# A nanobody against an acyl carrier protein

A loop histidine, flanked by leucines and acidic residues, marks this site on the acyl carrier protein of *Pseudoramibacter alactolyticus*. All structures and binding effects here are predicted by computer, not measured in a laboratory.

Target: MDVMERLGDLIGENYNLDHVELREDTRLIEDLHLDSLDMVEMVVEIEDAFDIVIPEEKMEAMENIGDVVGVIEALSGK

Starting nanobody: QVQLVESGGGLVQAGGSLRLSCAVSGRTDSIEYVGWFRQAPGKEREFVAGIYWSDGLTYVADSAKGRFTISRDNAKNSVYLQMDSLKPEDTALYYCAASRGSGIRRVQREDGMDYWGQGTQVTVSS

Backbone model:
């Protein structure tokens, strides 16, 4: 299953956003209103769902959904 | 300060519709988010739906998904909850609440709200 599709299902379910179409340019803070705690919790949920470990510097560099997809793809493809 | 006044509650048959209104007054420029919560007898107050004031992004709980729609009218400082396909389990006291803060999970919890309305009763008969 497509990483974008799986990520969209995770976010929609966990944050009550199932009715919102997430796009690669959707910004985590500015558009989805994640605060710093939300970001950490989201990363943990992603690590569990995709069976990966996201380094802190990659987490800090994520600004939009496309960035998250790219990090997951890079770490899952290894 | 901020005042929230709910209206539109009532008795309705299952399958019917109601529209709740929340009029927001006072220092409204400090409000970032308005949400609807509900409390059925003997249960904890739970999130239903909410909307960010600035950009109109909405969140809708699973129990309300596909049936309830939240909207805003910034000119009237009002937020609306359109409730369609109502079920007996939707029977509850519905509260409007507002938050000065942000954070997607915090604004969907009652302890993330700074101001509360008095509640309006919705009763859905079978």
């Amino acid at each position: 299953m497509d990483v974008m599709e799986r990520l969209g299902d995770l976010i929609g379910e966990n944050y009550n956003l199932d009715h919102v179409e997430l796009r690669e340019d959707t910004r985590l803070i500015e558009d989805l209103h994640l605060d710093s705690l939300d970001m950490v919790e989201m990363v943990v949920e992603i690590e569990d769902a995709f069976d990966i470990v996201i380094p802190e510097e990659k987490m800090e560099a994520m600004e939009n959904i496309g960035d998250v997809v790219g990090v997951i793809e890079a770490l899952s493809g290894k | 300060q901020v005042q929230l006044v709910e209206s539109g509650g009532g008795l309705v048959q299952a399958g019917g519709s109601l529209r709740l209104s929340c009029a927001v007054s006072g220092r409204t420029d400090s409000i970032e988010y308005v949400g609807w919560f509900r409390q059925a007898p003997g249960k904890e107050r739970e999130f239903v739906a909410g909307i960010y004031w600035s950009d109109g992004l909405t969140y809708v709980a699973d129990s309300a998904k596909g049936r309830f729609t939240i909207s805003r009218d910034n000119a009237k400082n009002s937020v609306y909850l359109q409730m369609d396909s109502l079920k007996p389990e939707d029977t509850a006291l519905y509260y409007c609440a507002a938050s000065r803060g942000s954070g997607i999970r915090r604004v969907q919890r009652e302890d993330g709200m700074d101001y509360w309305g008095q509640g309006t009763q919705v009763t859905v008969s079978s």

Numbering runs sequentially along each chain, without an antibody scheme. Mutations are always in the nanobody, and the residues they contact belong to the target. Each trial modifies the incumbent, the best design so far.

## The margins of the binding loops

Problem: S54 in CDR2 and R100 in CDR3 make no steady target contact. Is the interaction likely to be reinforced by S54D/R100L?

Solution: Yes, likely reinforced, and the variant becomes the incumbent. Neither new residue engages the target, but the nanobody's R105 gains a backbone hydrogen bond to D38. The benefit may be indirect and cannot be assigned to either mutation.

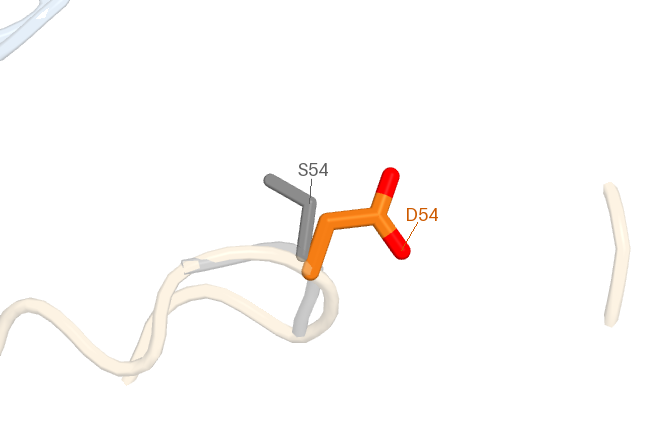
S54D has no target residue near enough to draw; in all close-ups, old side chains are gray, new ones orange and target residues blue. Only one of the repeated predictions is pictured each time, with dashes for its possible hydrogen bonds; a bond that most other predictions lack is treated as absent in the text.

Problem: S30 in CDR1 also lacks a steady contact. What would you expect from S30G?

Solution: Expect weaker binding, so serine stays. Glycine makes no contact either, leaving the loss unexplained.

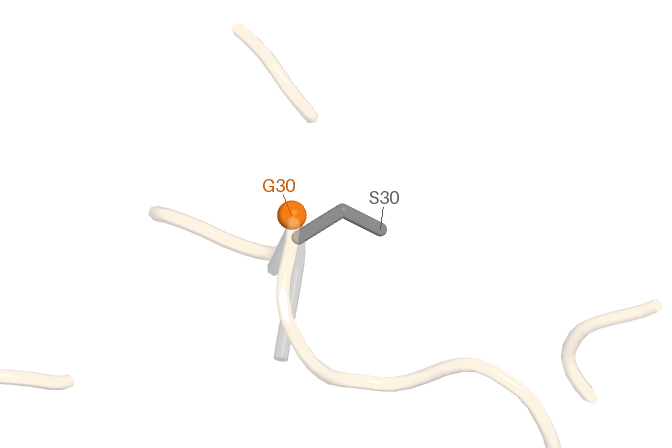
S30G is shown, with no target residue near enough to draw.

## CDR3 and its neighbours across the site

Problem: In CDR3, G103 and I104 form backbone hydrogen bonds with H33, and I104 also packs against Y15, L34 and D38. Is G103R/I104G predicted to bind more strongly?

Solution: Yes, it appears to, and it takes over as incumbent. R103 lies against H33 and hydrogen-bonds to it and to the I29 backbone. G104 keeps the H33 backbone bond but gives up the packing. This trial alone cannot say which mutation helps.

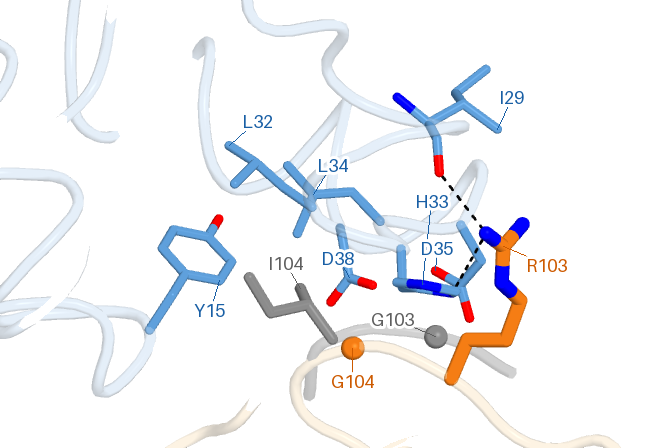
G103R/I104G is shown with target Y15, I29, H33, L34 and D38.

Problem: G104 now holds only the H33 backbone. Is the interaction likely to be reinforced by G104I?

Solution: No, likely badly undermined, and G104 stays. No reliable bound arrangement emerges. Perhaps the loop cannot fit isoleucine beside R103.

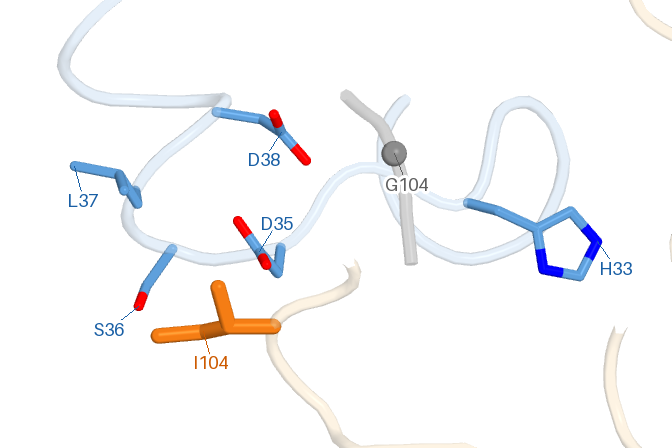
G104I is overlaid on the earlier pose, near target H33, D35 and D38.

Problem: Y52 in CDR2 rests against H33. R105 packs against Y15, hydrogen-bonds to N14 and D38, and forms salt bridges with E41 and E45. What would you expect from Y52T/R105A?

Solution: Expect much weaker binding, with no convincing complex, so the incumbent stands. Losing either the aromatic ring or the positive charge facing the acidic helix could be responsible.

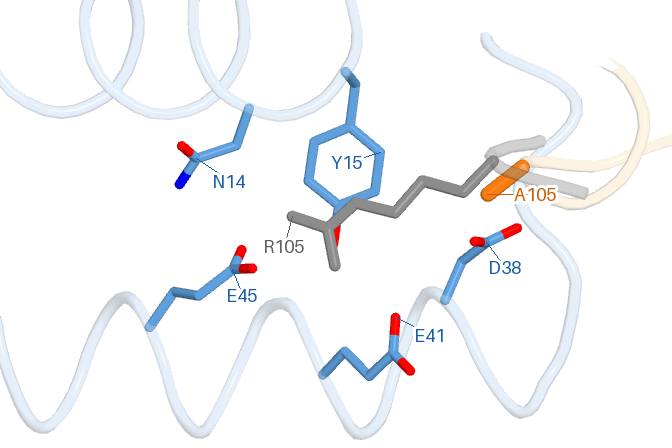
R105A is overlaid on the earlier pose, near target Y15, D38, E41 and E45.

Problem: T58 in CDR2 hydrogen-bonds to H19, and R105 pairs with E41 and E45. Is T58A/R105W predicted to bind more strongly?

Solution: No, it appears far weaker and is dropped. Its placement is uncertain. Alanine lacks the hydroxyl and tryptophan cannot form salt bridges, so either may be at fault.

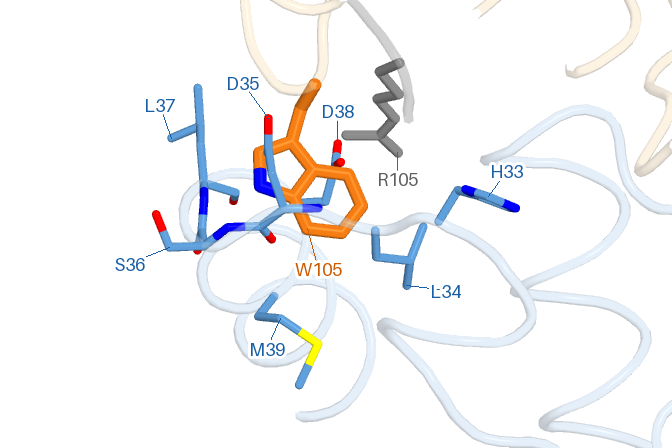
R105W is overlaid on the earlier pose, near target H33, D35 and D38.

Problem: R103 contacts I29 and H33. Is the interaction likely to be reinforced by R103G?

Solution: Yes, likely reinforced, giving a new incumbent. G103 regains its H33 backbone bond, G104 bonds to D38, and the nanobody's L57 reaches V20. This suggests the earlier gain came from I104G, despite the arginine's extra contacts.

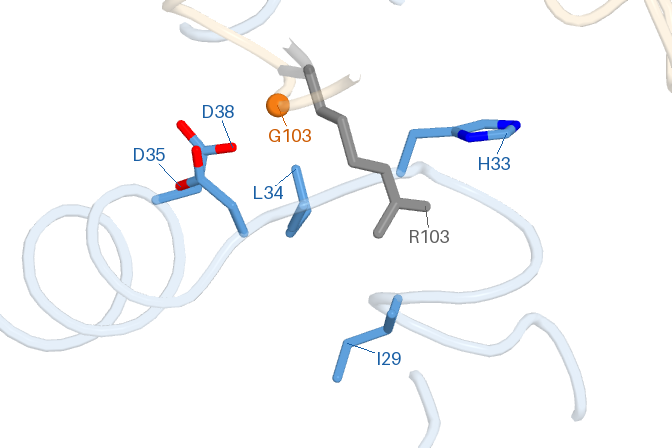
R103G is shown with target I29, H33 and D38.

Problem: G104 bonds through its backbone to H33 and D38, while D111 in CDR3 has no steady contact. What would you expect from G104I/D111G?

Solution: Expect much weaker binding; neither mutation is kept. I104 packs against Y15, L17, H33, L34 and D38, but G103 trades its H33 bond for one to D35. The added packing may come at a cost in loop shape.

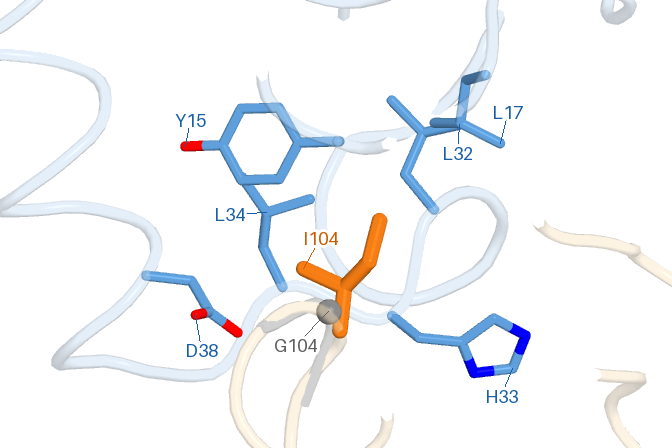
G104I is shown with target Y15, L17, H33, L34 and D38.

Problem: G101 in CDR3 has no steady contact, and G104 holds H33 and D38. Is G101N/G104I predicted to bind more strongly?

Solution: No, it appears far weaker and is discarded. N101 gains no contact. I104 settles against Y15, L17, H33 and L34, while the nanobody's L57 loses L17, V20 and L32. Packing gained in CDR3 may be offset in CDR2.

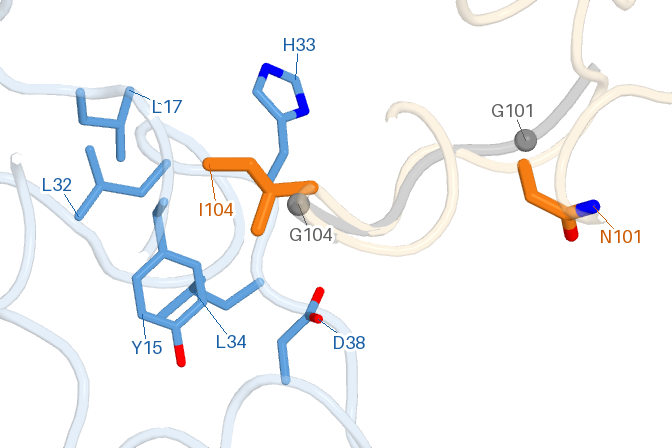
G101N/G104I is shown with target Y15, L17, H33 and L34.

## CDR2 and the target's histidines

Problem: T58 hydrogen-bonds to H19 through its backbone and side chain. Is the interaction likely to be reinforced by T58S?

Solution: No, likely undermined, so threonine stays. Serine makes the same bonds, so contacts do not explain the loss. Threonine's branched side chain may steady the backbone.

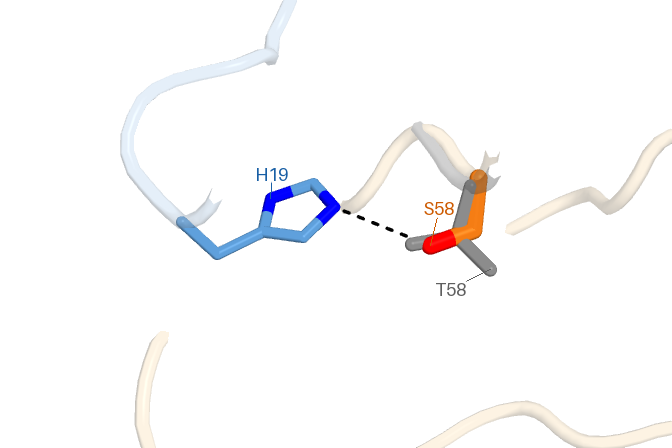
T58S is shown with target H19.

Problem: T58 bonds to H19, and Q108 in CDR3 to N16 and the Y15 backbone. What would you expect from T58G/Q108Y?

Solution: Expect much weaker binding, without a dependable pose, and no change of incumbent. Each mutation replaces a hydrogen-bonding side chain, so the blame cannot be divided.

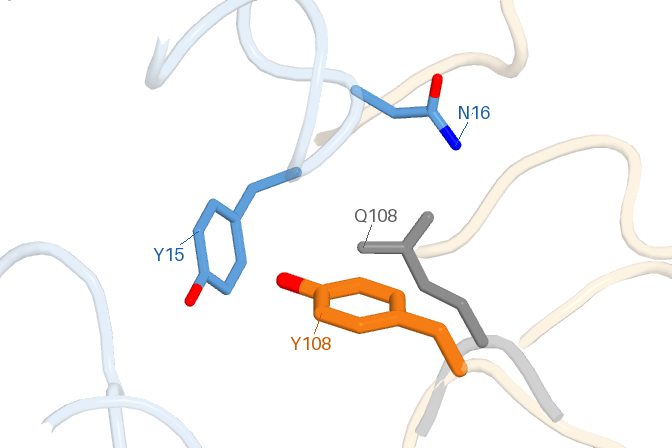
Q108Y is overlaid on the earlier pose, near target Y15 and N16.

Problem: In CDR2, L57 packs against L17, V20, L32 and H33, while Y59 packs against L17 and bonds to the L32 backbone. Is L57V/Y59T predicted to bind more strongly?

Solution: No, it appears far weaker and is set aside. V57 only grazes the target, T59 lies against N16 and L17, and the nanobody's T58 shifts from H19 to D18. The shorter side chains probably let this segment slip.

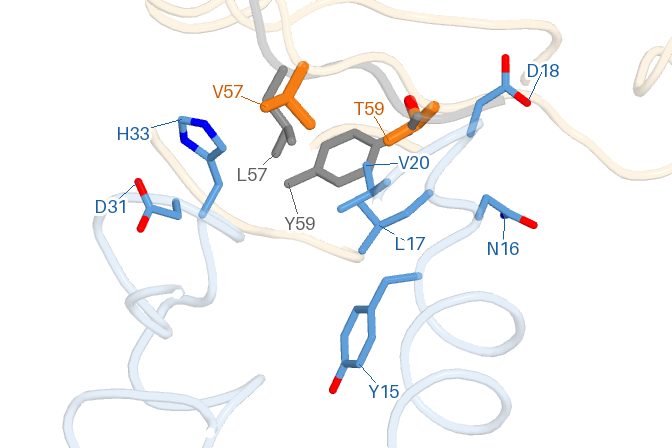
L57V/Y59T is shown with target N16, L17, D18, V20 and H33.

Problem: D55 in CDR2 hydrogen-bonds to H33, as does the G103 backbone. Is the interaction likely to be reinforced by D55L/G103R?

Solution: No, likely severely undermined, with no trustworthy pose, so neither is kept. Leucine cannot replace aspartate's hydrogen bond, and arginine has already fared worse than glycine at 103.

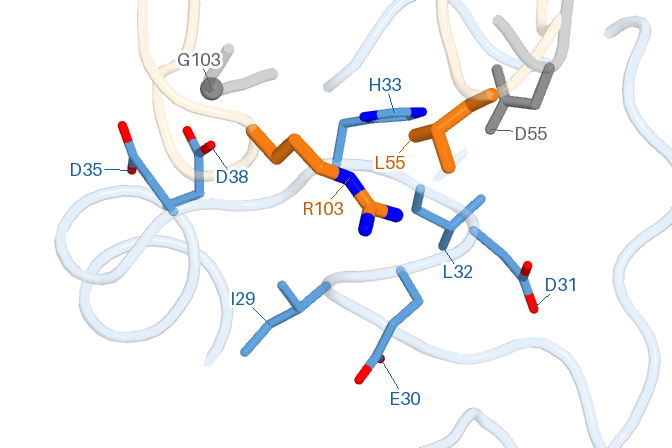
D55L/G103R is overlaid on the earlier pose, near target I29, H33 and D35.

Problem: Y52 and G103 both contact H33. What would you expect from Y52K/G103P?

Solution: Expect much weaker binding; the incumbent holds. No credible complex emerges. Lysine removes the ring, while proline restricts the backbone and lacks an amide hydrogen, so either could disturb the hold on H33.

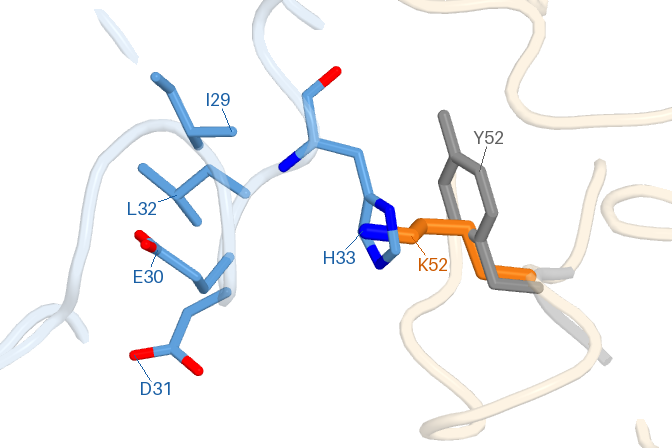
Y52K is overlaid on the earlier pose, near target D31, L32 and H33.

## The loops around the Y15 patch

Problem: The nanobody's Y33 in CDR1 has no steady contact, and G104 bonds to H33 and D38. Is Y33A/G104I predicted to bind more strongly?

Solution: Yes, it appears to, and it becomes the incumbent. I104 keeps the backbone bonds and packs against Y15, L17, H33, L34 and D38, though L57 and Y59 lose some contacts. Only Y33A separates this design from the earlier S54D/R100L incumbent, so it earns credit without engaging the target. It may give CDR3 room to seat isoleucine.

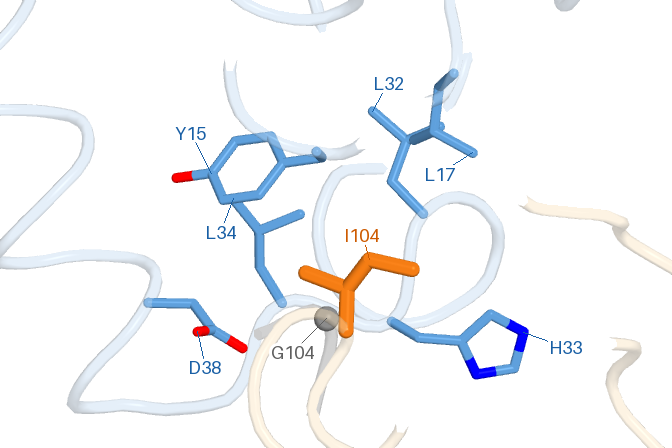
G104I is shown with target Y15, L17, H33, L34 and D38.

Problem: Y59 now only brushes Y15, N16, L17 and H19, while I104 fills the patch between Y15 and L34. Is the interaction likely to be reinforced by Y59K/I104L?

Solution: No, likely greatly undermined, and both are rejected. The pose is unresolved. Leucine's different branching may fit poorly, or lysine may be unwelcome beside the hydrophobic L17.

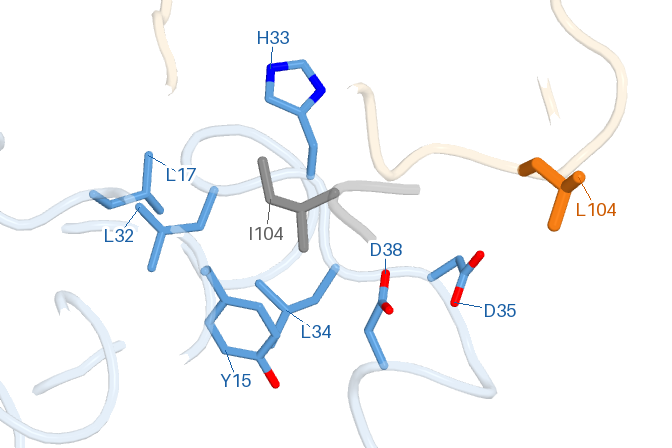
I104L is overlaid on the earlier pose, near target Y15, L17, H33 and L34.

Problem: L100 has no steady contact, and Q108 bonds to Y15 and N16. What would you expect from L100E/Q108R?

Solution: Expect much weaker binding, so neither is adopted. R108 keeps those bonds and adds packing against Y15, while I104 loses its packing against H33. The contacts hardly explain so large a drop. E100 makes none, but its charge may be unfavorable near this acidic target.

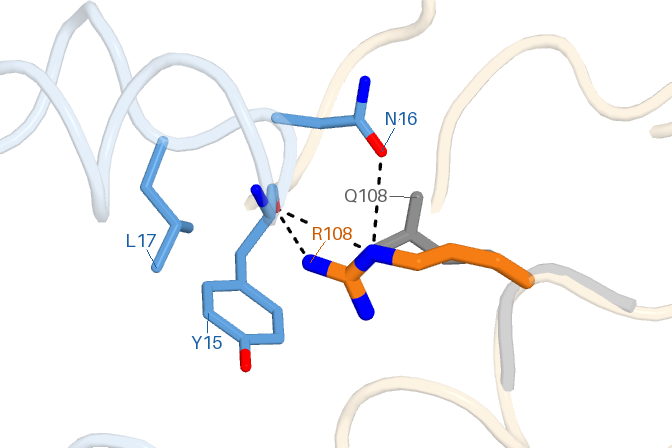
Q108R is shown with target Y15, N16 and L17.

## The whole interface

The best design carries Y33A/S54D/R100L. It has a confidently modelled interface and is predicted to bind far better than the start, although none of these positions steadily contacts the target.

Final nanobody: QVQLVESGGGLVQAGGSLRLSCAVSGRTDSIEAVGWFRQAPGKEREFVAGIYWDDGLTYVADSAKGRFTISRDNAKNSVYLQMDSLKPEDTALYYCAASLGSGIRRVQREDGMDYWGQGTQVTVSS

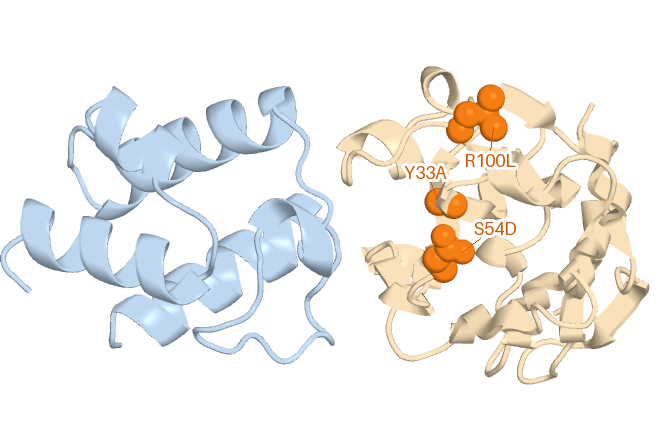
The final complex shows the target in pale blue and the nanobody in pale orange, with side chains that differ from the start as orange spheres.

The predictions favor meeting the target's H33 with aromatic Y52, hydrogen-bonding D55 and the backbone of position 104, with glycine at 103. The patch around target Y15, L17 and L34 suits I104 when the nanobody has alanine at 33; with tyrosine there, glycine at 104 does better.

Along the target's N16 to V20 loop, the favored nanobody keeps hydrophobic L57, threonine at 58 for H19, Y59 alongside and polar Q108 for N16. Its framework adds a V60 backbone bond to N16 and a K65 salt bridge to D18, while CDR3 offers positive R105 to E41.

The predictions argue against arginine at 103, serine at 58 and glycine at 30. Shortening L57 and Y59, or replacing Y52, D55, R105 or Q108, also looks risky, though those mutations are tested only in pairs. Extra contacts alone do not assure better predicted binding.